# Side-chain changes in an antibody against a Planctomycetia transcriptional repressor

Target sequence: MPEVSISDAEWQVMNVVWDDEPITSQEIIGQLEDRCAWAPATVRTMLHRLVKKQVLAYEADGNRYVYRARAKRKDCIKQASSSFLERVFAGARGQLLAHFISGSKLTSAEITQLRQLLDQQEKKR

Starting antibody Fv: VH: QVQLKESGPGILQPSQTLSLTCSFSGFSLSNSVSLESWIRQPSGKGLEWLAHIIDEGITIYNPSLKSRLKISKDTSNNQVFLKITSVDTADTATYYCVQGEFKYWGQGTSVTVSS VL: DIVLTQSPGSLAVSLGQRATISCRASESLTDDGITALHWYQQKPGQPPKLLIYRASNRASGIPDRFSGSGSRTDFTLTINPVEADDVATYYCQQGFDLPITFGAGTKLEIK

Computed backbone of the complex, before any changes:
């Protein structure tokens, strides 16, 4: 799948789709009206943009369209995280990790989980 | 809490480019997903929607004016802009900056295109 | 484009009486319970002010003498009782389809 830039507003749409797919345009509009106060015309414009970008697909189900994501949430998160790392931290993964760790009050469970992840990374080297 | 203030040239001549600025207070364009719009109203007439901008990347234009319109946003300075190229007398109107489809309105700025 | 036809173009109503303003859409503005029709009040020299959103919901701070009703293509704004402060032009607006459009307005005057 080619690299595709997803805007913050388009992320709002994709999170609704990933959470509840297969999902109708009307269900998407209802949820986004609650979350973002967007009118139906605005939401439909965003759906068409995401279909054109090949991030969404739809099919007819009677008199309505049903949407599914073509891009997996994990892949989009990975791409966005890599882009953020390059733009903001100049690719310095250590600085990104230090920023989030130093800005957080971690529980003992979270510290244990982080240690396990670091141990897994060390084994892969 | 949200306040919007439009500014513009007041008067221009035909064929010039109209540049409008909307400055926000009580709301930060950098802190959330937001939708801003421009709407105009000729004196004694109805309302015409011109454009939406959502975040930095999504622009939506009225098709009747699309070739002449450019909406943009500078989140660091908390401002939204509209440009209209090749103006004529039909572009004479009060121009409103609007937030949240169409919950918050500025007071408007009057623009006259004189012959 | 979705055309919104307001009627009447103007009306004069006595204080304390009911004013009724109609907005008819050229296409349905309602899809499975979601209605994208809104009402605005505009007094001379002021920007429009949101009164009613999604056909029937009063915006914050709007007195309950303003009410909206209707669905699909036929919508009504009712002001009951009319007060002197209600002298204004009233617009309906649809957000169902692009381009976003407004009605031509209804001017309310006191007899």
């Amino acid at each position: 799948m080619p690299e595709v830039s997803i805007s913050d507003a388009e992320w709002q749409v994709m999170n609704v789709v990933w959470d509840d797919e297969p999902i109708t345009s009307q269900e998407i509009i209802g949820q986004l009206e609650d979350r973002c106060a967007w009118a139906p015309a605005t939401v439909r414009t965003m759906l068409h943009r995401l279909v054109k970008k090949q991030v969404l697909a739809y099919e007819a189900d009677g008199n309505r369209y049903v949407y599914r994501a073509r891009a997996k949430r994990k892949d989009c998160i990975k791409q966005a995280s890599s882009s953020f790392l390059e733009r903001v931290f100049a690719g310095a993964r250590g600085q990104l990790l230090a920023h989030f760790i130093s800005g957080s009050k971690l529980t003992s469970a979270e510290i244990t989980q982080l240690r396990q992840l670091l141990d897994q990374q060390e084994k892969k080297r | 809490q949200v306040q919007l203030k439009e500014s513009g040239p007041g008067i221009l001549q035909p064929s010039q480019t109209l540049s409008l600025t909307c400055s926000f207070s009580g709301f930060s364009l950098s802190n959330s997903v937001s939708l801003e719009s421009w709407i105009r109203q000729p004196s004694g007439k109805g309302l015409e929607w011109l454009a939406h901008i959502i975040d930095e990347g999504i622009t939506i234009y009225n098709p009747s004016l699309k070739s002449r319109l450019k909406i943009s946003k500078d989140t660091s300075n908390n401002q939204v802009f509209l440009k209209i190229t090749s103006v004529d007398t039909a572009d004479t109107a009060t121009y409103y900056c609007v937030q949240g489809e169409f919950k918050y309105w500025g007071q408007g700025t009057s623009v006259t295109v004189s012959s | 484009d979705i055309v919104l036809t307001q009627s009447p173009g103007s009306l004069a109503v006595s204080l304390g009486q009911r004013a009724t303003i109609s907005c008819r859409a050229s296409e349905s503005l309602t899809d499975d319970g979601i209605t994208a029709l809104h009402w605005y009040q505009q007094k001379p020299g002021q920007p429009p002010k949101l009164l009613i959103y999604r056909a029937s919901n009063r915006a914050s701070g709007i007195p309950d003498r303003f009410s909206g009703s209707g669905s699909r293509t036929d919508f009504t704004l009712t002001i009951n009782p009319v007060e002197a402060d209600d002298v204004a032009t009233y617009y309906c607006q649809q957000g169902f389809d692009l381009p976003i459009t407004f009605g031509a307005g209804t001017k309310l005057e006191i007899k």

The site spans the target's helical stretches Asp8–Gln12, Gln26–Glu33 and Pro40–Arg49, the Ala37–Ala39 loop, and nearby Ser7 and Arg64. Initially the heavy chain covers Ala9, Trp38 and Thr42, while the light chain covers Glu33, Pro40 and Ala41.

All structures and binding effects here are computed, not measured in a laboratory. Numbering runs sequentially along each chain. Each candidate is compared with the parent, the best design so far.

## Heavy-chain Gly57 to Asp and Glu101 to Asp

The predicted verdict on this pair is a greatly impaired binder. In the parent, heavy-chain Glu101 of CDR-H3 hydrogen-bonds to the target's Ala39 backbone and Thr42, while Gly57 grazes target Arg49. The candidate cannot be placed reliably. Asp's shorter reach may matter, but either change could be responsible.

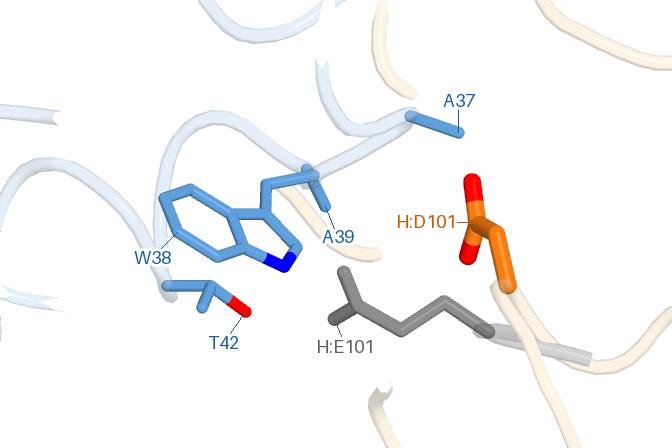
Heavy-chain Glu101 to Asp, laid onto the parent's pose near target Trp38, Ala39 and Thr42, with the old side chain gray, the new orange and the target blue. In every panel, a dashed line is a polar contact in that particular model; some don't hold up in repeat predictions, and the text doesn't count them.

## Heavy-chain Val33 to Gly; light-chain Phe96 to Trp

The predicted consequence is strengthened binding. Heavy-chain Val33 of CDR-H1 rests against target Asp8, Ala9 and Trp38. Gly gives up that packing but hydrogen-bonds to Trp38 through its backbone, and neighboring Ser32 bonds to target Gln12. Removing the side chain may let the loop settle closer. Light-chain Trp96 keeps Phe's contacts with target Pro40 and Arg44. Both changes carry forward.

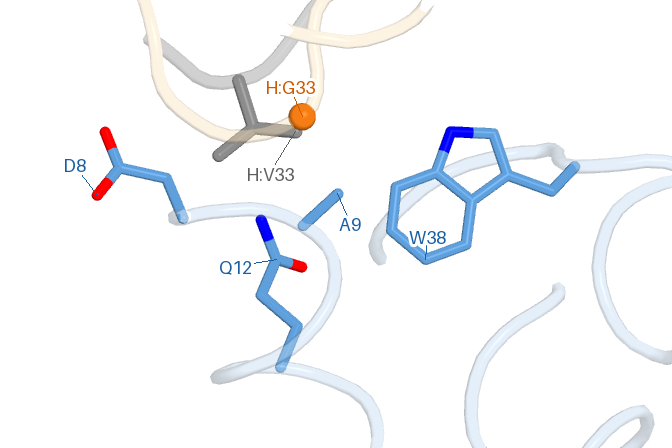
Heavy-chain Val33 to Gly beside target Asp8, Ala9, Gln12 and Trp38.

## Heavy-chain Gly33 to Leu; light-chain Asp32 to Gln and Gly95 to Trp

This variant looks like a much worse binder than the parent in the model. No dependable pose emerges. Both glycines make backbone hydrogen bonds in the parent, heavy-chain Gly33 to target Trp38 and light-chain Gly95 to target Ala41, so bulky replacements could crowd close approaches. Light-chain Asp32 only skims target Gln26 and Arg64.

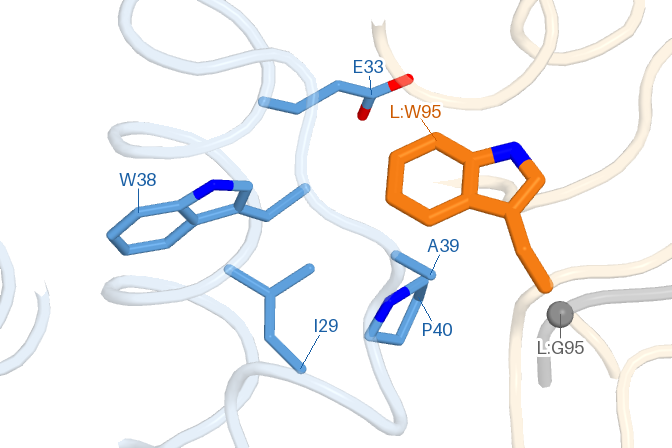
Light-chain Gly95 to Trp beside target Trp38, Ala39 and Pro40.

## Heavy-chain Gly33 to Arg; light-chain Asp97 to Gly and Leu98 to Ile

Incorporating these changes is expected to reduce affinity. Heavy-chain Arg33 keeps the backbone bond to target Trp38 and reaches target Arg35 and Cys36, but heavy-chain Ser32 loses target Gln12 and Ile58 loses target Arg49. Light-chain Gly97 remains peripheral, and Ile98 still meets target Ala41. New contacts need not mean a better fit.

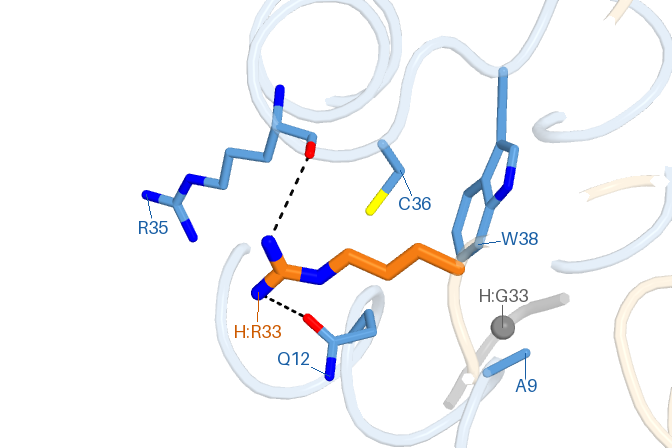
Heavy-chain Gly33 to Arg beside target Arg35, Cys36 and Trp38.

## Heavy-chain Gly57 to Glu; light-chain Arg54 to Lys and Gly95 to Val

When these changes enter the parent, predicted binding improves. Light-chain Val95 of CDR-L3 keeps the backbone bond to target Ala41 and adds packing against Ala39, plausibly filling a small nonpolar space. Light-chain Lys54 retains the salt bridge to target Glu33 but not Asp34. Heavy-chain Glu57 only brushes target Ser7.

Nearby, heavy-chain Leu35 gains target Thr42 and light-chain Asp31 and Ile34 gain target Gln26, although heavy-chain Ser32 and Asp55 lose hydrogen bonds. All three changes carry forward and share the credit.

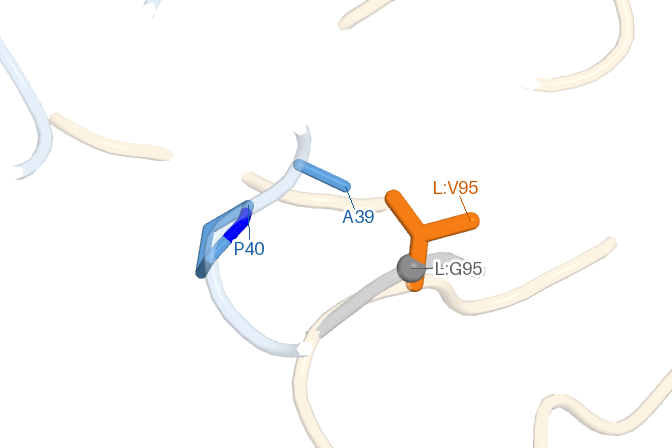
Light-chain Gly95 to Val beside target Ala39 and Pro40.

## Heavy-chain Leu35 to Tyr and Ile54 to Gln

The computed verdict is a severely impaired binder. In the parent, heavy-chain Leu35 lies against target Thr42, and Ile54 lightly touches target Ala9, Thr42 and Met46. The candidate's placement is uncertain. An aromatic ring and a polar amide may fit poorly over this largely nonpolar patch.

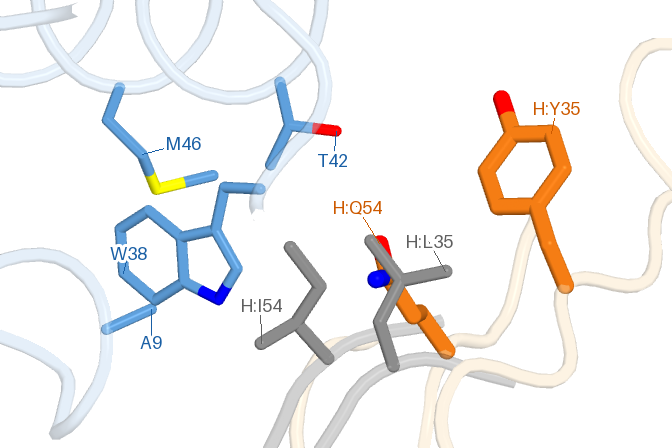
Heavy-chain Ile54 to Gln and Leu35 to Tyr near target Ala9, Trp38, Thr42 and Met46.

## Heavy-chain Ile54 to Val; light-chain Ala36 to Leu and Leu98 to Ala

The modelled consequence is greatly weakened binding, with no trustworthy pose. Every side chain stays nonpolar, so size is the likelier problem. Light-chain Leu36 adds bulk where Ala meets target Pro40, light-chain Ala98 shortens the group covering target Ala41, and heavy-chain Val54 trims an already light contact.

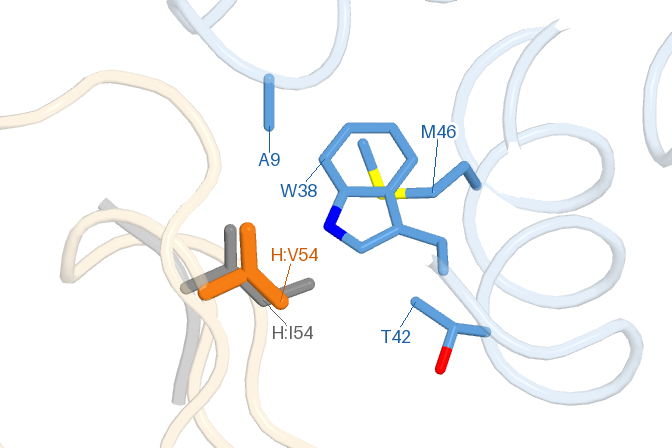
Heavy-chain Ile54 to Val, laid onto the parent's pose near target Ala9, Trp38, Thr42 and Met46.

## Heavy-chain Leu35 to Phe; light-chain Trp96 to Asp

This variant is predicted to be a far worse binder than the parent, and its position is unresolved. The parent's light-chain Trp96 packs against target Pro40 and Arg44. Asp could in principle pair with that arginine but offers little packing surface. Heavy-chain Phe35 may also crowd target Thr42.

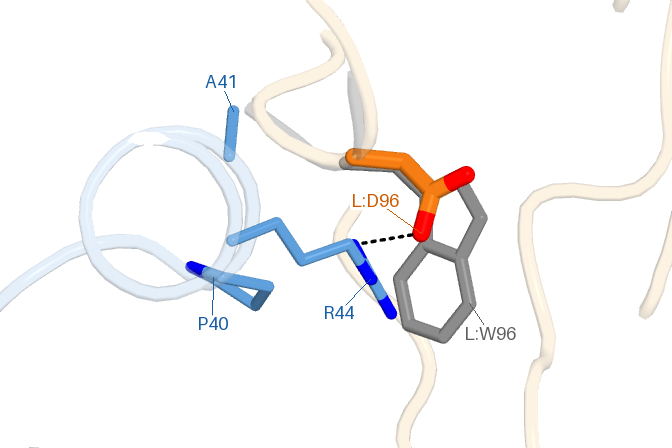
Light-chain Trp96 to Asp beside target Pro40, Ala41 and Arg44.

## Heavy-chain Gly33 to Leu; light-chain Asp97 to Phe

Incorporating this pair is expected to reduce affinity sharply. Heavy-chain Leu33 adds packing on target Asp8, Ala9 and Gln12, while light-chain Phe97 hardly engages. However, heavy-chain Glu101 loses its bond to the target Ala39 backbone, Leu35 leaves target Thr42, and Glu57 nears the like-charged target Glu10. Bulk at position 33 may displace more valuable contacts.

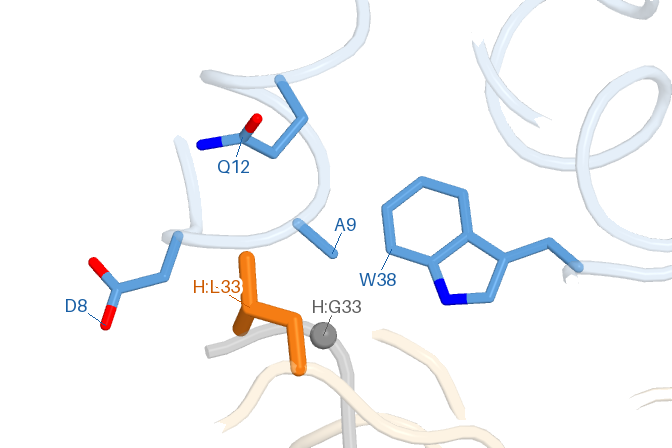
Heavy-chain Gly33 to Leu beside target Asp8, Ala9, Gln12 and Trp38.

## Light-chain Thr35 to Ile and Leu98 to Met

With these changes in the parent, computed binding improves. Light-chain Met98 covers target Ala41 as Leu did, perhaps more comfortably because it is flexible and unbranched. Position 35 makes no lasting target contact either way. Target Pro40 now meets light-chain Ile34 instead of Ala36 and Trp96, and heavy-chain Ile58 gains target Glu10. These shifts do not clearly explain the improvement. Both changes carry forward.

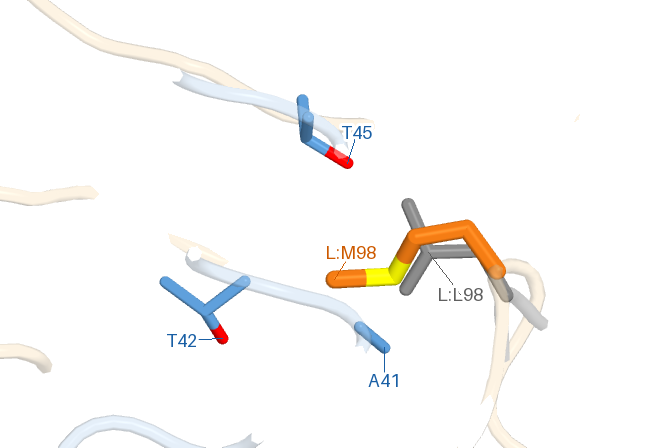
Light-chain Leu98 to Met beside target Ala41, Thr42 and Thr45.

## Heavy-chain Glu101 to Asp; light-chain Asp31 to Leu

The predicted verdict is a heavily impaired binder. Heavy-chain Asp101 loses Glu's hydrogen bonds to target Ala39 and Thr42 and its packing on Trp38. Light-chain Leu31 touches target Gln26 but cannot reproduce Asp's hydrogen bond there or its salt bridge to target Arg64. Both polar losses probably contribute.

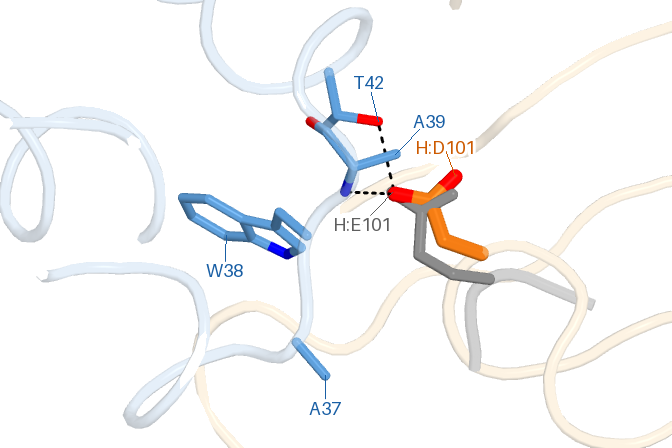
Heavy-chain Glu101 to Asp beside target Ala37, Trp38, Ala39 and Thr42.

## Heavy-chain Glu101 to Asp; light-chain Trp96 to Phe

The expected consequence is weakened binding. Here heavy-chain Asp101 keeps Glu's contacts, so the shorter acid can reach. Light-chain Phe96 holds target Arg44 but loses the backbone bond to Ala41, and light-chain Asp31 switches from target Arg64 to Arg44. Subtly poorer seating may explain the decline.

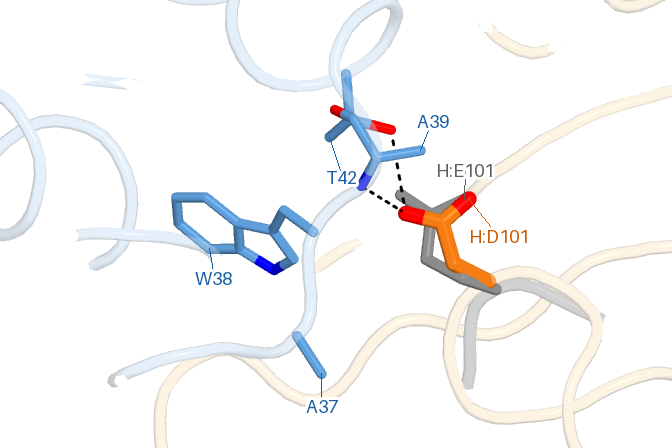
Heavy-chain Glu101 to Asp near target Trp38, Ala39 and Thr42.

## Heavy-chain Ile58 to Leu; light-chain Asp97 to Ile

In the model, this variant looks neither better nor worse than the parent. Heavy-chain Leu58 keeps target Glu10 and Met46 but loses Arg49, which instead bonds to the heavy-chain Thr59 backbone. Light-chain Ile97, like Asp, scarcely meets the target. Both positions seem tolerant, and the parent stays.

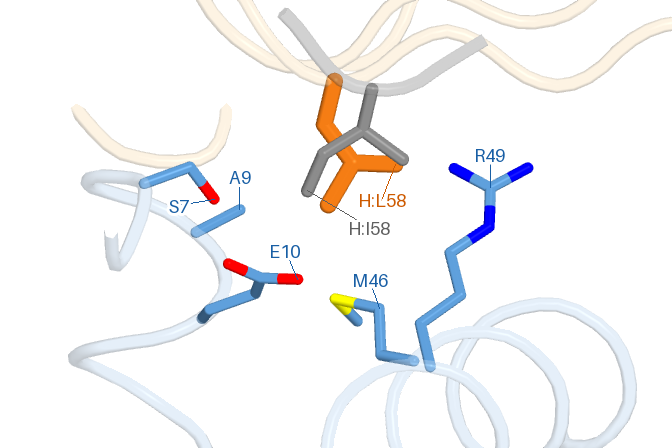
Heavy-chain Ile58 to Leu beside target Glu10, Met46 and Arg49.

## Heavy-chain Glu101 to Asp; light-chain Lys54 to Arg and Trp96 to Phe

Incorporating these changes is predicted to reduce affinity greatly. The contacts shift as in the earlier Asp101–Phe96 candidate, from which this differs only by light-chain Arg54. The larger decline therefore suggests that Lys is preferable, at least in this background. Both side chains form a salt bridge with target Glu33, so the contacts do not explain why.

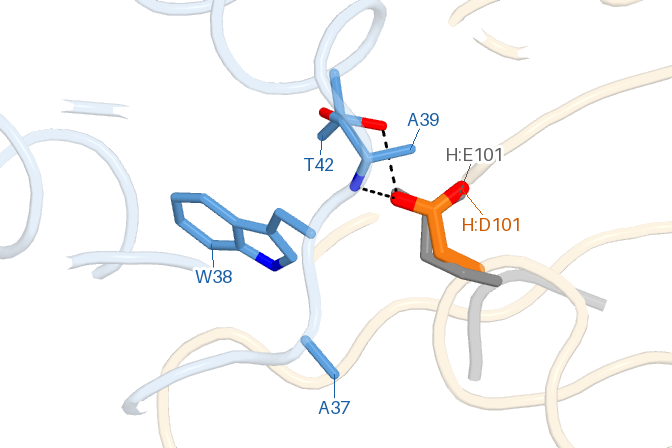
Heavy-chain Glu101 to Asp with target Ala37, Trp38, Ala39 and Thr42.

## Heavy-chain Asp55 to Gly, Glu57 to Asn and Thr59 to Ile

When these CDR-H2 changes are introduced, predicted binding holds steady. Heavy-chain Gly55 drops the bond to the target Ala9 backbone, and Asn57 loosens contact with target Ser7. The Ile59 backbone bonds to target Arg49, while Ile58 shifts from target Met46 and Arg49 to Ser7. Gains and losses apparently balance, and the parent stays.

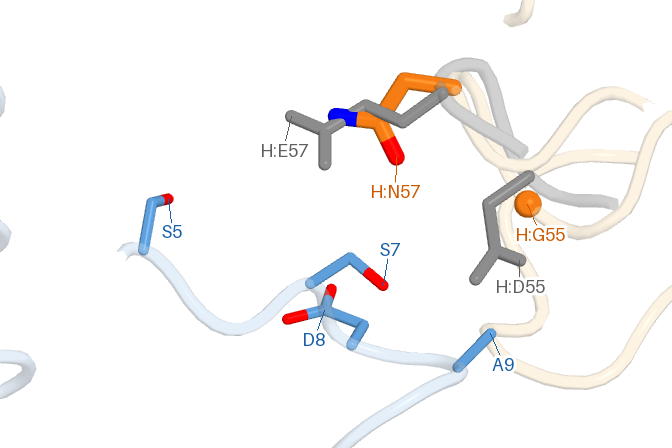
Heavy-chain Glu57 to Asn and Asp55 to Gly near target Ser7, Asp8 and Ala9.

## Heavy-chain Ile54 to Glu and Ile60 to Leu; light-chain Val95 to Thr

The modelled verdict is a greatly impaired binder, with no settled arrangement. Heavy-chain Glu54 would bring charge near target Trp38 and Met46, and light-chain Thr95 a hydroxyl where Val meets target Ala39. Burying polar groups without partners is costly, though heavy-chain Leu60 might also disturb packing on target Thr45.

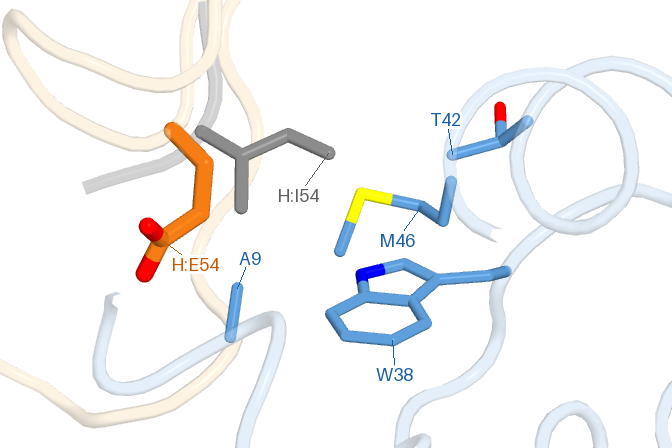
Heavy-chain Ile54 to Glu, laid onto the parent's pose near target Ala9, Trp38, Thr42 and Met46.

## Heavy-chain Leu35 to Asn, His52 to Ala and Ile54 to Thr

The predicted consequence is much weaker binding. All three heavy-chain residues touch target Thr42 in the parent, Leu35 most firmly. The candidate yields no credible pose. Smaller or more polar replacements may leave this patch poorly covered or unsettle the antibody's loops.

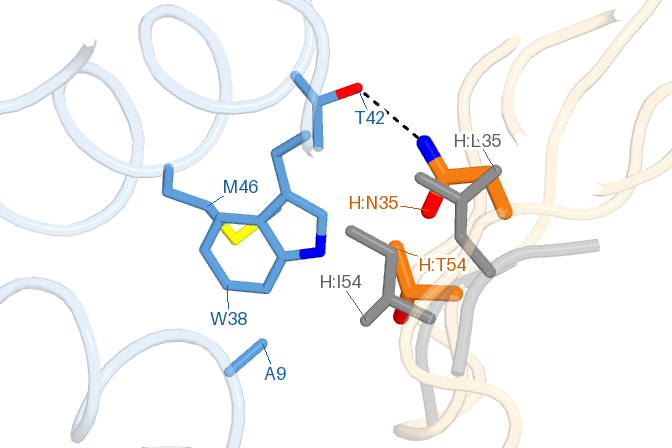
Heavy-chain Ile54 to Thr and Leu35 to Asn near target Ala9, Trp38, Thr42 and Met46.

## The resulting design

The best design is the candidate that introduced light-chain Ile35 and Met98. It also carries heavy-chain Gly33 and Glu57 and light-chain Lys54, Val95 and Trp96. It is predicted to bind far better than the start, with a confidently modelled interface.

Final sequence: VH: QVQLKESGPGILQPSQTLSLTCSFSGFSLSNSGSLESWIRQPSGKGLEWLAHIIDEEITIYNPSLKSRLKISKDTSNNQVFLKITSVDTADTATYYCVQGEFKYWGQGTSVTVSS VL: DIVLTQSPGSLAVSLGQRATISCRASESLTDDGIIALHWYQQKPGQPPKLLIYKASNRASGIPDRFSGSGSRTDFTLTINPVEADDVATYYCQQVWDMPITFGAGTKLEIK

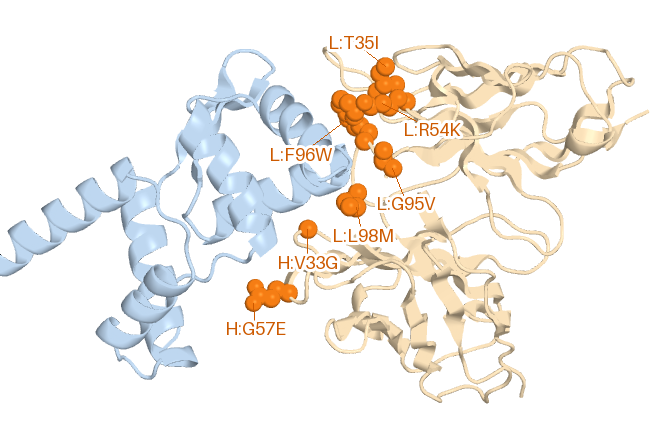
The final complex, with the target pale blue, the antibody pale orange and the changed side chains as orange spheres.

## What this target wants

The predictions favor a close fit along the target's Trp38–Thr45 stretch, although grouped changes leave most individual preferences inferred. On the heavy chain, they favor Gly33 bonding to target Trp38, Glu101 bonding to target Ala39 and Thr42, and aliphatic Leu35, Ile54 and Ile60 around target Thr42 and Thr45. On the light chain, they favor compact Val95 against target Ala39, aromatic Trp96 against target Arg44 and flexible Met98 over target Ala41.

Toward the rim, the favored pattern is complementary charge: light-chain Lys54 for target Glu33, and light-chain Asp31 and Asp32 for target Arg64. Heavy-chain positions 55 and 57–59 and light-chain position 97 tolerate some variation.

The predictions argue against bulk at heavy-chain 33, shortening heavy-chain Glu101, and aromatic or polar replacements for heavy-chain Leu35. They also favor leaving heavy-chain Ile54 alone: it only lightly touches the target, yet every candidate replacing it loses a reliable pose.